Engineer: The target is a heavy metal transport/detoxification protein from Nitrosomonas: MPTTIVHIKGMTCGGCVSSVKAVLEKIPGVNNVEVSLINGQAIVQHDGSREDIVFSQVIEGAGFEVVRQQLS

The starting design is an antibody Fv: VH: QVQLVQSGAEVKKPGASVKVSCKGSGYTFTRHPLHWVRQAPGQRLEWIGEIIVIFGDPKYNQKFKGRVTLTVDISASTAYMELSSLRSEDTAVYYCARFVRSPTRSAFDIWGQGTLVTVSS VL: DVVMTQSPLSLPVTPGEPASISCRSSQSLVDYEGDNYFNWYLQKPGQSPQLLIYGASNRASGVPDRFSGSGSGTDFTLKISRVEAEDVGVYYCMQSFDIPPTFGQGTKVEIK

The predicted pose of the binder on its target:
Amino acid sequence: MPTTIVHIKGMTCGGCVSSVKAVLEKIPGVNNVEVSLINGQAIVQHDGSREDIVFSQVIEGAGFEVVRQQLS
Amino acid sequence: QVQLVQSGAEVKKPGASVKVSCKGSGYTFTRHPLHWVRQAPGQRLEWIGEIIVIFGDPKYNQKFKGRVTLTVDISASTAYMELSSLRSEDTAVYYCARFVRSPTRSAFDIWGQGTLVTVSS
Amino acid sequence: DVVMTQSPLSLPVTPGEPASISCRSSQSLVDYEGDNYFNWYLQKPGQSPQLLIYGASNRASGVPDRFSGSGSGTDFTLKISRVEAEDVGVYYCMQSFDIPPTFGQGTKVEIK
Repeated sequence: MPTTIVHIKGMTCGGCVSSVKAVLEKIPGVNNVEVSLINGQAIVQHDGSREDIVFSQVIEGAGFEVVRQQLS
Repeated sequence: QVQLVQSGAEVKKPGASVKVSCKGSGYTFTRHPLHWVRQAPGQRLEWIGEIIVIFGDPKYNQKFKGRVTLTVDISASTAYMELSSLRSEDTAVYYCARFVRSPTRSAFDIWGQGTLVTVSS
Repeated sequence: DVVMTQSPLSLPVTPGEPASISCRSSQSLVDYEGDNYFNWYLQKPGQSPQLLIYGASNRASGVPDRFSGSGSGTDFTLKISRVEAEDVGVYYCMQSFDIPPTFGQGTKVEIK
């Protein structure tokens, strides 16, 4: 199952983490989302049906900056 | 050109509701959260809430809990703020503002022109 | 909520003189990477607020270089090296570190 690591700037509190997690979980094909405030990242387990730009568009729509993405 | 254009001034009686619109143009409406802020006469700016436009997901300042509703119509590139059970202390100018980052890191870079809401008997 | 405290609240100036405005937050606004979630806004008479400084020290597009921001964590300063007539208005600091975002009381800058 593909995993994408998204590096995010602007998450400064628990409310920010909840917002990022909530918007990523609404993307069809996402199975699991783990968001780390300390590491500034979201780990997205998904079925590979979505282009990487969808993750960045959703996070930016929530008001955060995507620094980079890594498929692993 | 990036703009936020709000609906016109409103005069309301206590207990009524008001719905203010905010139309965005010149940018991709779904890529930025939209926030609402008010300024009562002689008072500081006060945050009301935000809406994540792409999903229509609001977050509210608890001070306004139960009285404010934020919605969007993506096809019209328009956001709405509805405030119910109006009181005289709700008399204020209401602004919508776009939240952006990079290079402006967590800032309101574009503001609507403001909508005066007057609550009087 | 994070409390933002500005001083002074009123600042009469003569054109060509420097001006300085302080803002203190009730908690640190700097993240693990050293970035400050702190802004200055100017509200000119009869206008909406406009972004002046973001990230504590970065001028927004179109802002003259006579405006400079400094500080980190809890203590921030806005300086105007030589005040011009067009600089009158109310200056607000704002934090975007925690929810809800909060603003200072405002500093009214006016020509005496």

How does it sit on the target?

Analyst: All structures and binding outcomes here are computed, not measured. Numbering is sequential along each chain; H: and L: mark the antibody's heavy and light chains, and unprefixed residues are the target's.

The heavy chain covers the target's helices. H:I52 and H:F55 share a nonpolar patch around V23, H:P33 lies against G61, A62 and G63, and CDR-H3 reaches F64 and E65. In the light chain, L:D31, L:E33 and L:D35 form salt bridges with K9, while L:Y37, L:F97 and L:I99 follow the loop carrying G10, T12 and C13.

Engineer: What does H:R31→Y/H:R101→W do?

Analyst: It is predicted to impair binding severely. In the starting design, H:R31 in CDR-H1 pairs with E60, and H:R101 in CDR-H3 rests on G63, F64 and E65. The mutant cannot be placed reliably, so lost charge and added aromatic bulk are only possible causes.

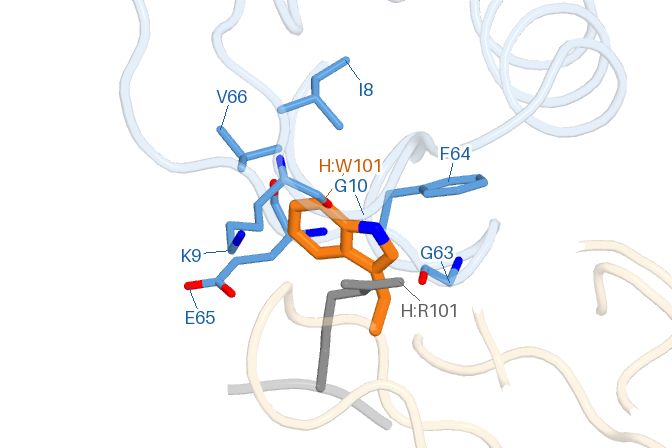
H:R101→W, overlaid on the earlier pose near G63, F64 and E65, with the old side chain gray, the new one orange and target residues blue. Here and below, any dashes link polar atoms that lie close in one sampled model; the text counts only contacts that most of the models share.

Engineer: And L:F97→Q?

Analyst: A large predicted loss. This CDR-L3 phenylalanine lies against T12 and hydrogen-bonds to it through the backbone. No dependable pose emerges with glutamine, whose flexible, polar side chain may be a poor substitute for the ring.

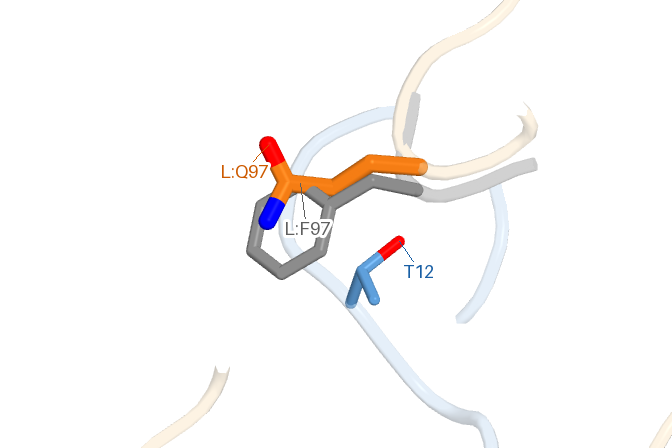
L:F97→Q beside T12.

Engineer: How does H:R31→H/H:I54→D fare?

Analyst: It is a far poorer predicted binder, with an uncertain placement. Mostly neutral histidine is unlikely to preserve the E60 salt bridge, and aspartate puts charge where H:I54 in CDR-H2 grazes nonpolar V58. Either could be responsible.

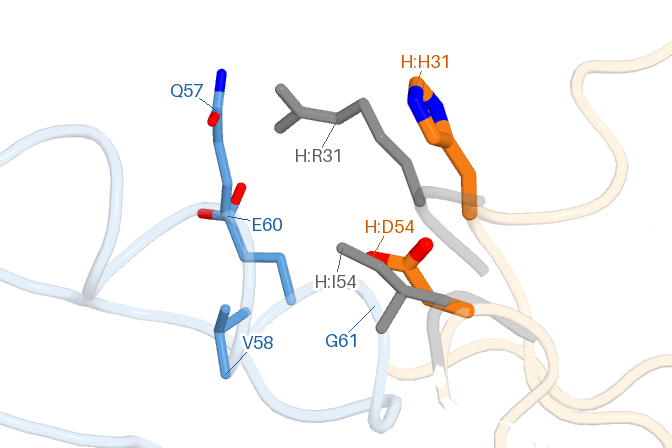
H:R31→H/H:I54→D with Q57, V58, E60 and G61.

Engineer: What about H:K59→S?

Analyst: Predicted binding is about level, so the starting design remains the incumbent. The CDR-H2 lysine hydrogen-bonds to S19 and the G15 backbone, whereas the shorter serine makes no lasting contact. Those bonds may offer little advantage over bonds to water.

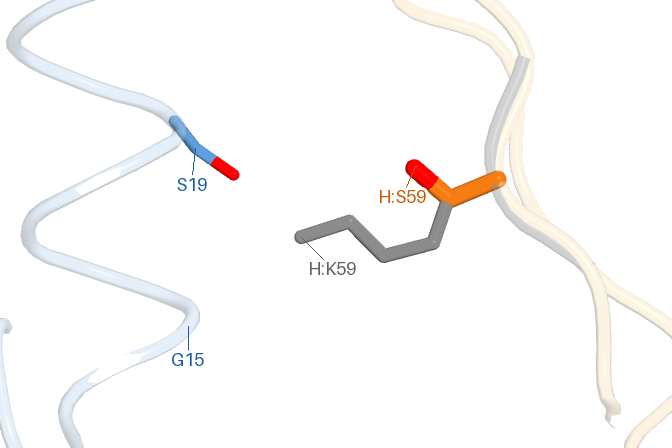
H:K59→S near G15 and S19.

Engineer: What happens with H:P33→L?

Analyst: That is expected to reduce affinity sharply. The CDR-H1 proline fits against G61, A62 and G63, where a target helix ends. Such small residues allow a close approach that leucine may obstruct, though the mutant's pose is too uncertain to tell.

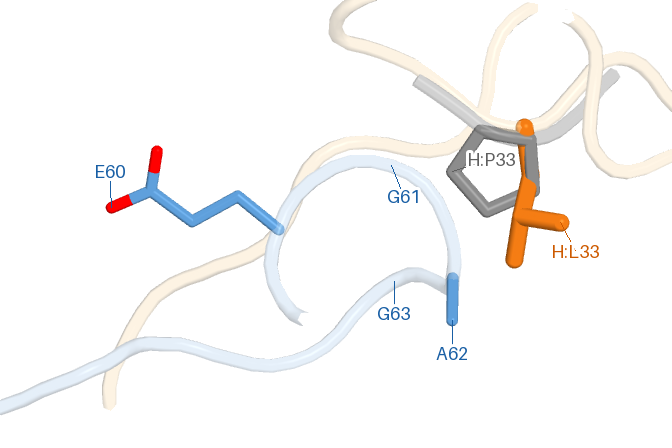
H:P33→L facing E60, G61, A62 and G63.

Engineer: And H:V100→G/L:E33→D?

Analyst: This is predicted to improve binding and becomes the incumbent. In CDR-L1, the shorter aspartate keeps the salt bridge to K9. Neither valine nor glycine at H:100 steadily touches the target, but neighbouring H:R101 leaves G63 and F64, and H:D57 settles against K26. Glycine might let CDR-H3 rearrange, although neither change can be credited alone.

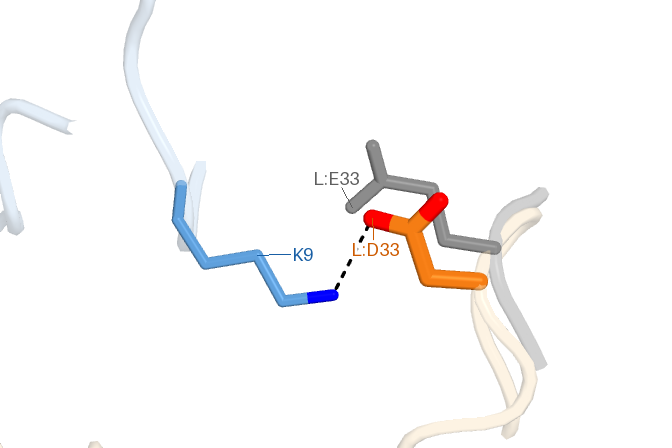
L:E33→D beside K9.

Engineer: What does L:I99→M do on that background?

Analyst: Expected affinity is essentially unchanged, and the incumbent stays. The CDR-L3 isoleucine touches C13 and G15; methionine holds no steady contact, and the H:D57 packing against K26 also disappears. These contacts seem to contribute little.

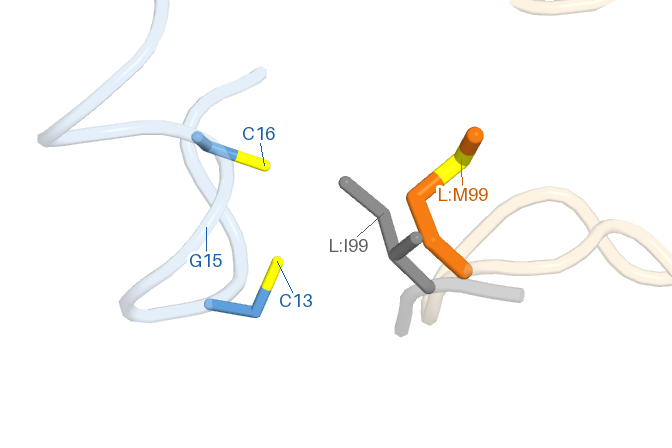
L:I99→M near C13, G15 and C16.

Engineer: How about H:G100→K/L:F97→V?

Analyst: A predicted loss. Valine retains both the backbone hydrogen bond and the packing at T12, while lysine finds no stable partner. H:F99 leaves G63, and H:R101 trades its salt bridge with E60 for contact with F64. A smaller surface against T12 or an altered CDR-H3 could be the cause.

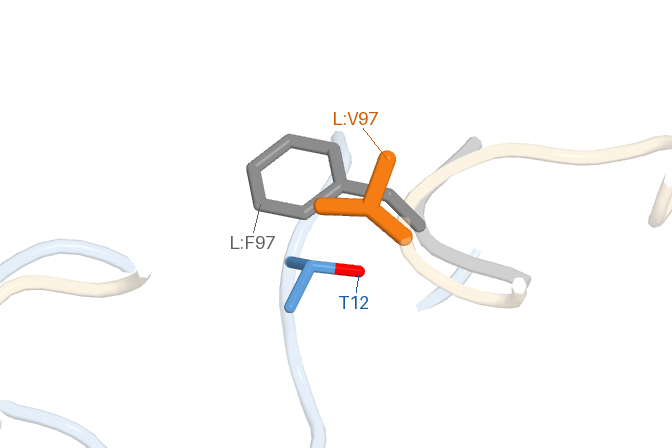
L:F97→V next to T12.

Engineer: What comes of H:H32→Y/H:A107→I?

Analyst: It is a better predicted binder, and both changes carry forward. Tyrosine in CDR-H1 only brushes G61, like histidine, and H:107 in CDR-H3 has no steady contact either way. H:R105 gains contact with E65. H:R101 again swaps E60 for F64 and H:F99 leaves G63, as in the preceding mutant, so the contacts do not clearly explain this gain.

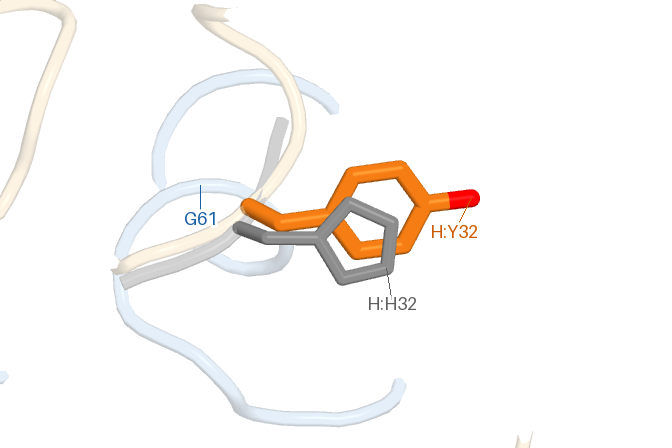
H:H32→Y beside G61.

Engineer: And H:D57→L?

Analyst: This change is expected to enhance affinity, giving a new incumbent. The CDR-H2 aspartate forms a salt bridge with K26; leucine instead lies along the helix against A22, V23 and K26. H:K59 also regains its bond to the G15 backbone. Covering nonpolar surface, probably including lysine's hydrocarbon stem, appears to be worth more here than the charge pair.

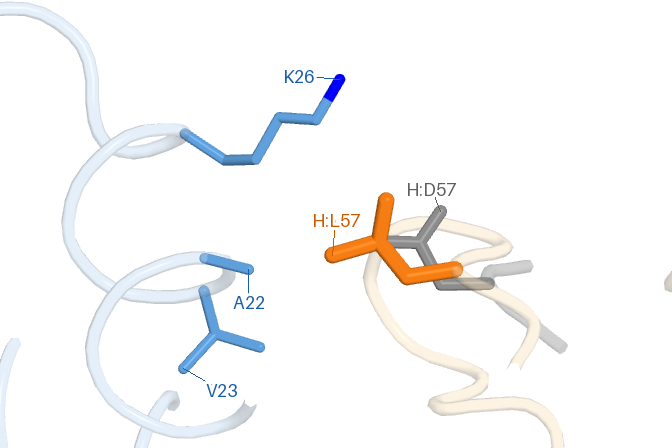
H:D57→L with A22, V23 and K26.

Engineer: What is the result for H:Y32→R/H:P33→E?

Analyst: It is predicted to impair binding greatly. Arginine, like tyrosine, merely skims G61. Glutamate makes a backbone-to-backbone hydrogen bond with G61 and touches A62, but lacks proline's packing on G61 and G63. Together with the leucine result, this suggests the site prefers compact proline, though arginine may share the blame.

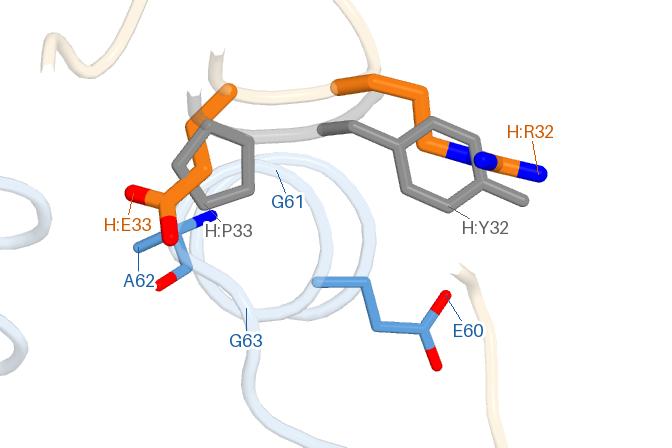
H:Y32→R/H:P33→E near E60, G61, A62 and G63.

Engineer: How does H:I54→D/H:R101→Q compare?

Analyst: It is a poorer predicted binder than the incumbent. Glutamine gives up arginine's contact with F64 and scarcely reaches E60, while H:L57 slips off V23. H:54 has no steady contact before or after. Both changes make the binder more negative, which may be unwelcome near E60 and E65.

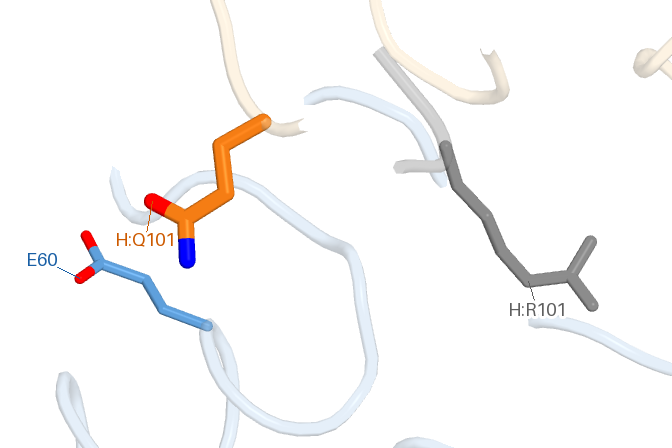
H:R101→Q near E60, with the earlier binder overlaid on the new pose.

Engineer: And H:G100→D/L:Y37→T?

Analyst: The predicted loss is large. The CDR-L1 tyrosine covers G10 and T12, whereas threonine hardly reaches T12, and H:D100 finds no lasting partner. L:D31 also loses its salt bridge to K9. New contacts, H:R31 with E60 and L:Y32 with target L37, do not compensate. The missing ring is a plausible cause, but the CDR-H3 change could matter too.

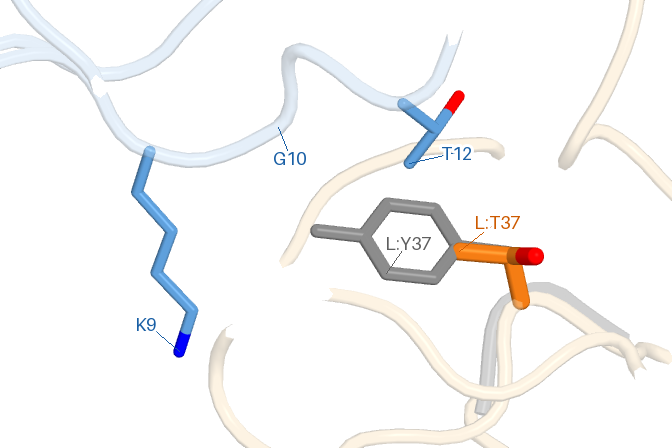
L:Y37→T with K9, G10 and T12.

Engineer: What about H:I52→S/L:F97→T?

Analyst: The pair is expected to reduce affinity substantially. Isoleucine in CDR-H2 spans V23 and A62, across both helices, and serine only grazes them. Threonine keeps the backbone bond to T12 but loses the packing. Each change removes nonpolar contact, which probably explains their combined cost.

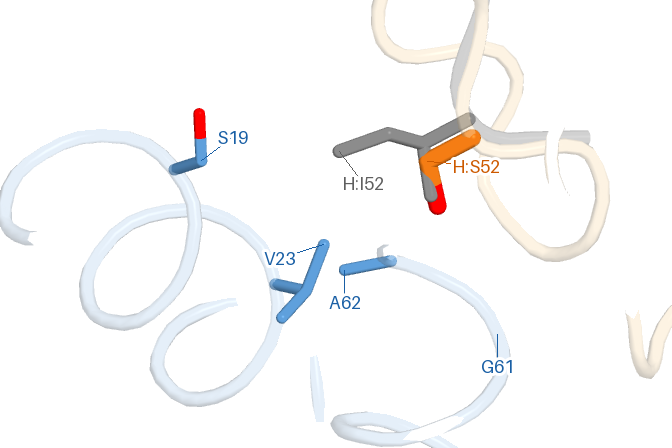
H:I52→S among S19, V23, G61 and A62.

Engineer: Where does H:T104→I/L:F97→H land?

Analyst: It is a much poorer predicted binder. H:T104 in CDR-H3 hydrogen-bonds to E65, and isoleucine, having no hydroxyl, loses that contact. Histidine preserves the backbone bond and packing at T12, but is more polar than phenylalanine. Either difference may count.

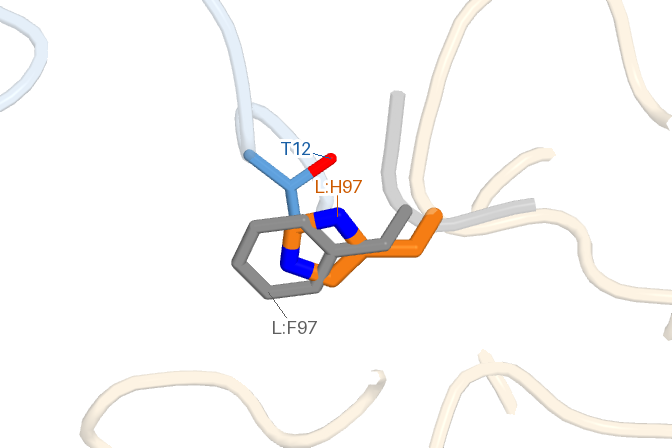
L:F97→H beside T12.

Engineer: And H:F55→Y/L:D31→Q?

Analyst: This is predicted to impair binding. Tyrosine in CDR-H2 keeps phenylalanine's contacts with V23, K26 and V58, though H:L57 loses V23. In CDR-L1, glutamine exchanges the K9 salt bridge for a bond to the M11 backbone and contact with T12. H:R31 gains E60 and L:Y32 gains I38, but these additions apparently cannot offset the lost charge pair or the disturbed nonpolar patch.

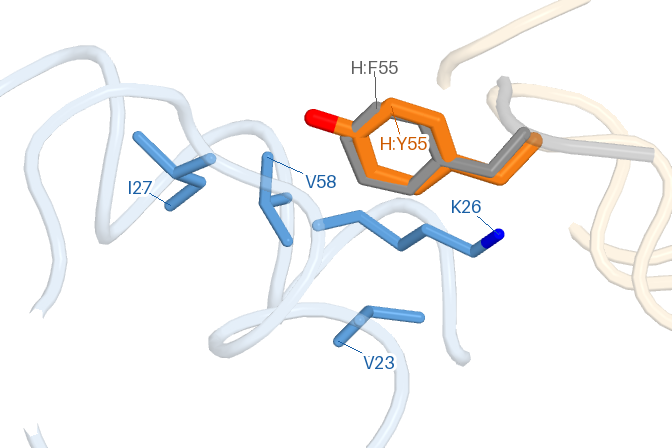
H:F55→Y with V23, K26, I27 and V58.

Engineer: What does H:R101→Y do?

Analyst: It is expected to reduce affinity. Tyrosine keeps the contact with F64 and adds one with E60, so touching more is not enough. Arginine's positive charge may suit this acidic neighbourhood, which would also fit the mutants carrying tryptophan or glutamine here.

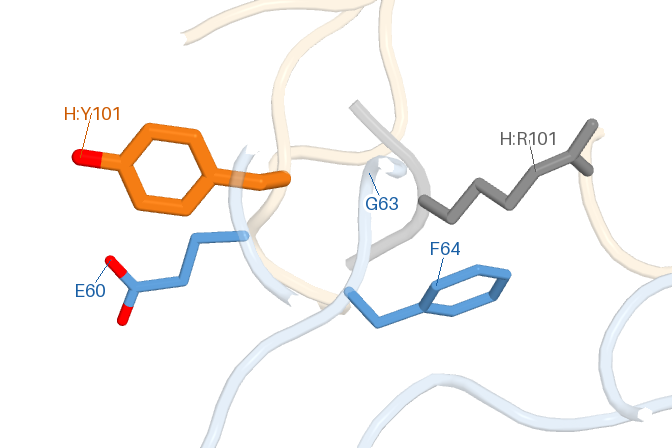
H:R101→Y near E60, G63 and F64, with the earlier binder overlaid on the new pose.

Engineer: How about H:E50→R?

Analyst: A steep predicted loss. The CDR-H2 glutamate has no steady target contact. Arginine reaches S19 with a hydrogen bond, but H:K59 loses its bonds to S19 and G15, and H:L57 leaves V23. Since H:K59→S is tolerated, those lost bonds seem an insufficient explanation; a bulky charge reversal may disturb the surrounding loop more broadly.

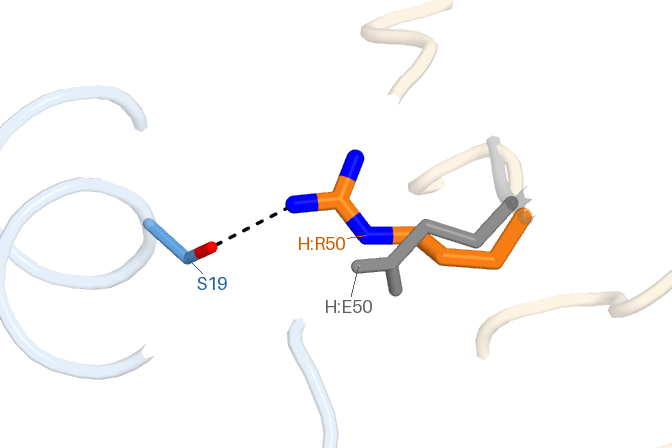
H:E50→R beside S19.

Engineer: Which design is best overall?

Analyst: The one carrying H:H32→Y/H:D57→L/H:V100→G/H:A107→I/L:E33→D. It is a far better predicted binder than the start, with a confidently modelled interface.

Its sequence is: VH: QVQLVQSGAEVKKPGASVKVSCKGSGYTFTRYPLHWVRQAPGQRLEWIGEIIVIFGLPKYNQKFKGRVTLTVDISASTAYMELSSLRSEDTAVYYCARFGRSPTRSIFDIWGQGTLVTVSS VL: DVVMTQSPLSLPVTPGEPASISCRSSQSLVDYDGDNYFNWYLQKPGQSPQLLIYGASNRASGVPDRFSGSGSGTDFTLKISRVEAEDVGVYYCMQSFDIPPTFGQGTKVEIK

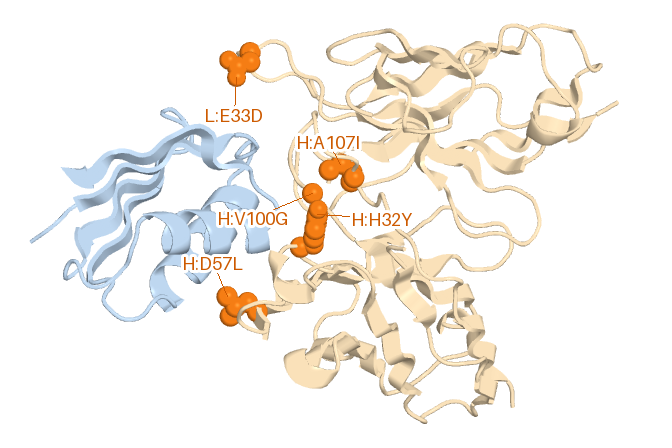
The whole final complex, with the target pale blue, the binder pale orange and side chains that differ from the start as orange spheres.

Engineer: So what does this target want from a binder?

Analyst: The predictions favor nonpolar side chains over its helices: H:I52, H:F55 and H:L57 around V23, and compact H:P33 against G61 to G63. Leucine at H:57 is the only gain traced to a single change. At T12 they favor the rings of L:F97 and probably L:Y37. Charged target residues get complementary partners: aspartates at L:31, L:33 and L:35 for K9, the H:T104 hydroxyl for E65, and H:R101 on F64, near E60 and E65. Several of these preferences rest on paired changes and remain tentative.

The predictions tolerate serine at H:59 and methionine at L:99. They argue against enlarging H:P33, replacing L:F97, removing the charge at H:101, reversing it at H:50, or putting small polar residues where nonpolar ones cover the target.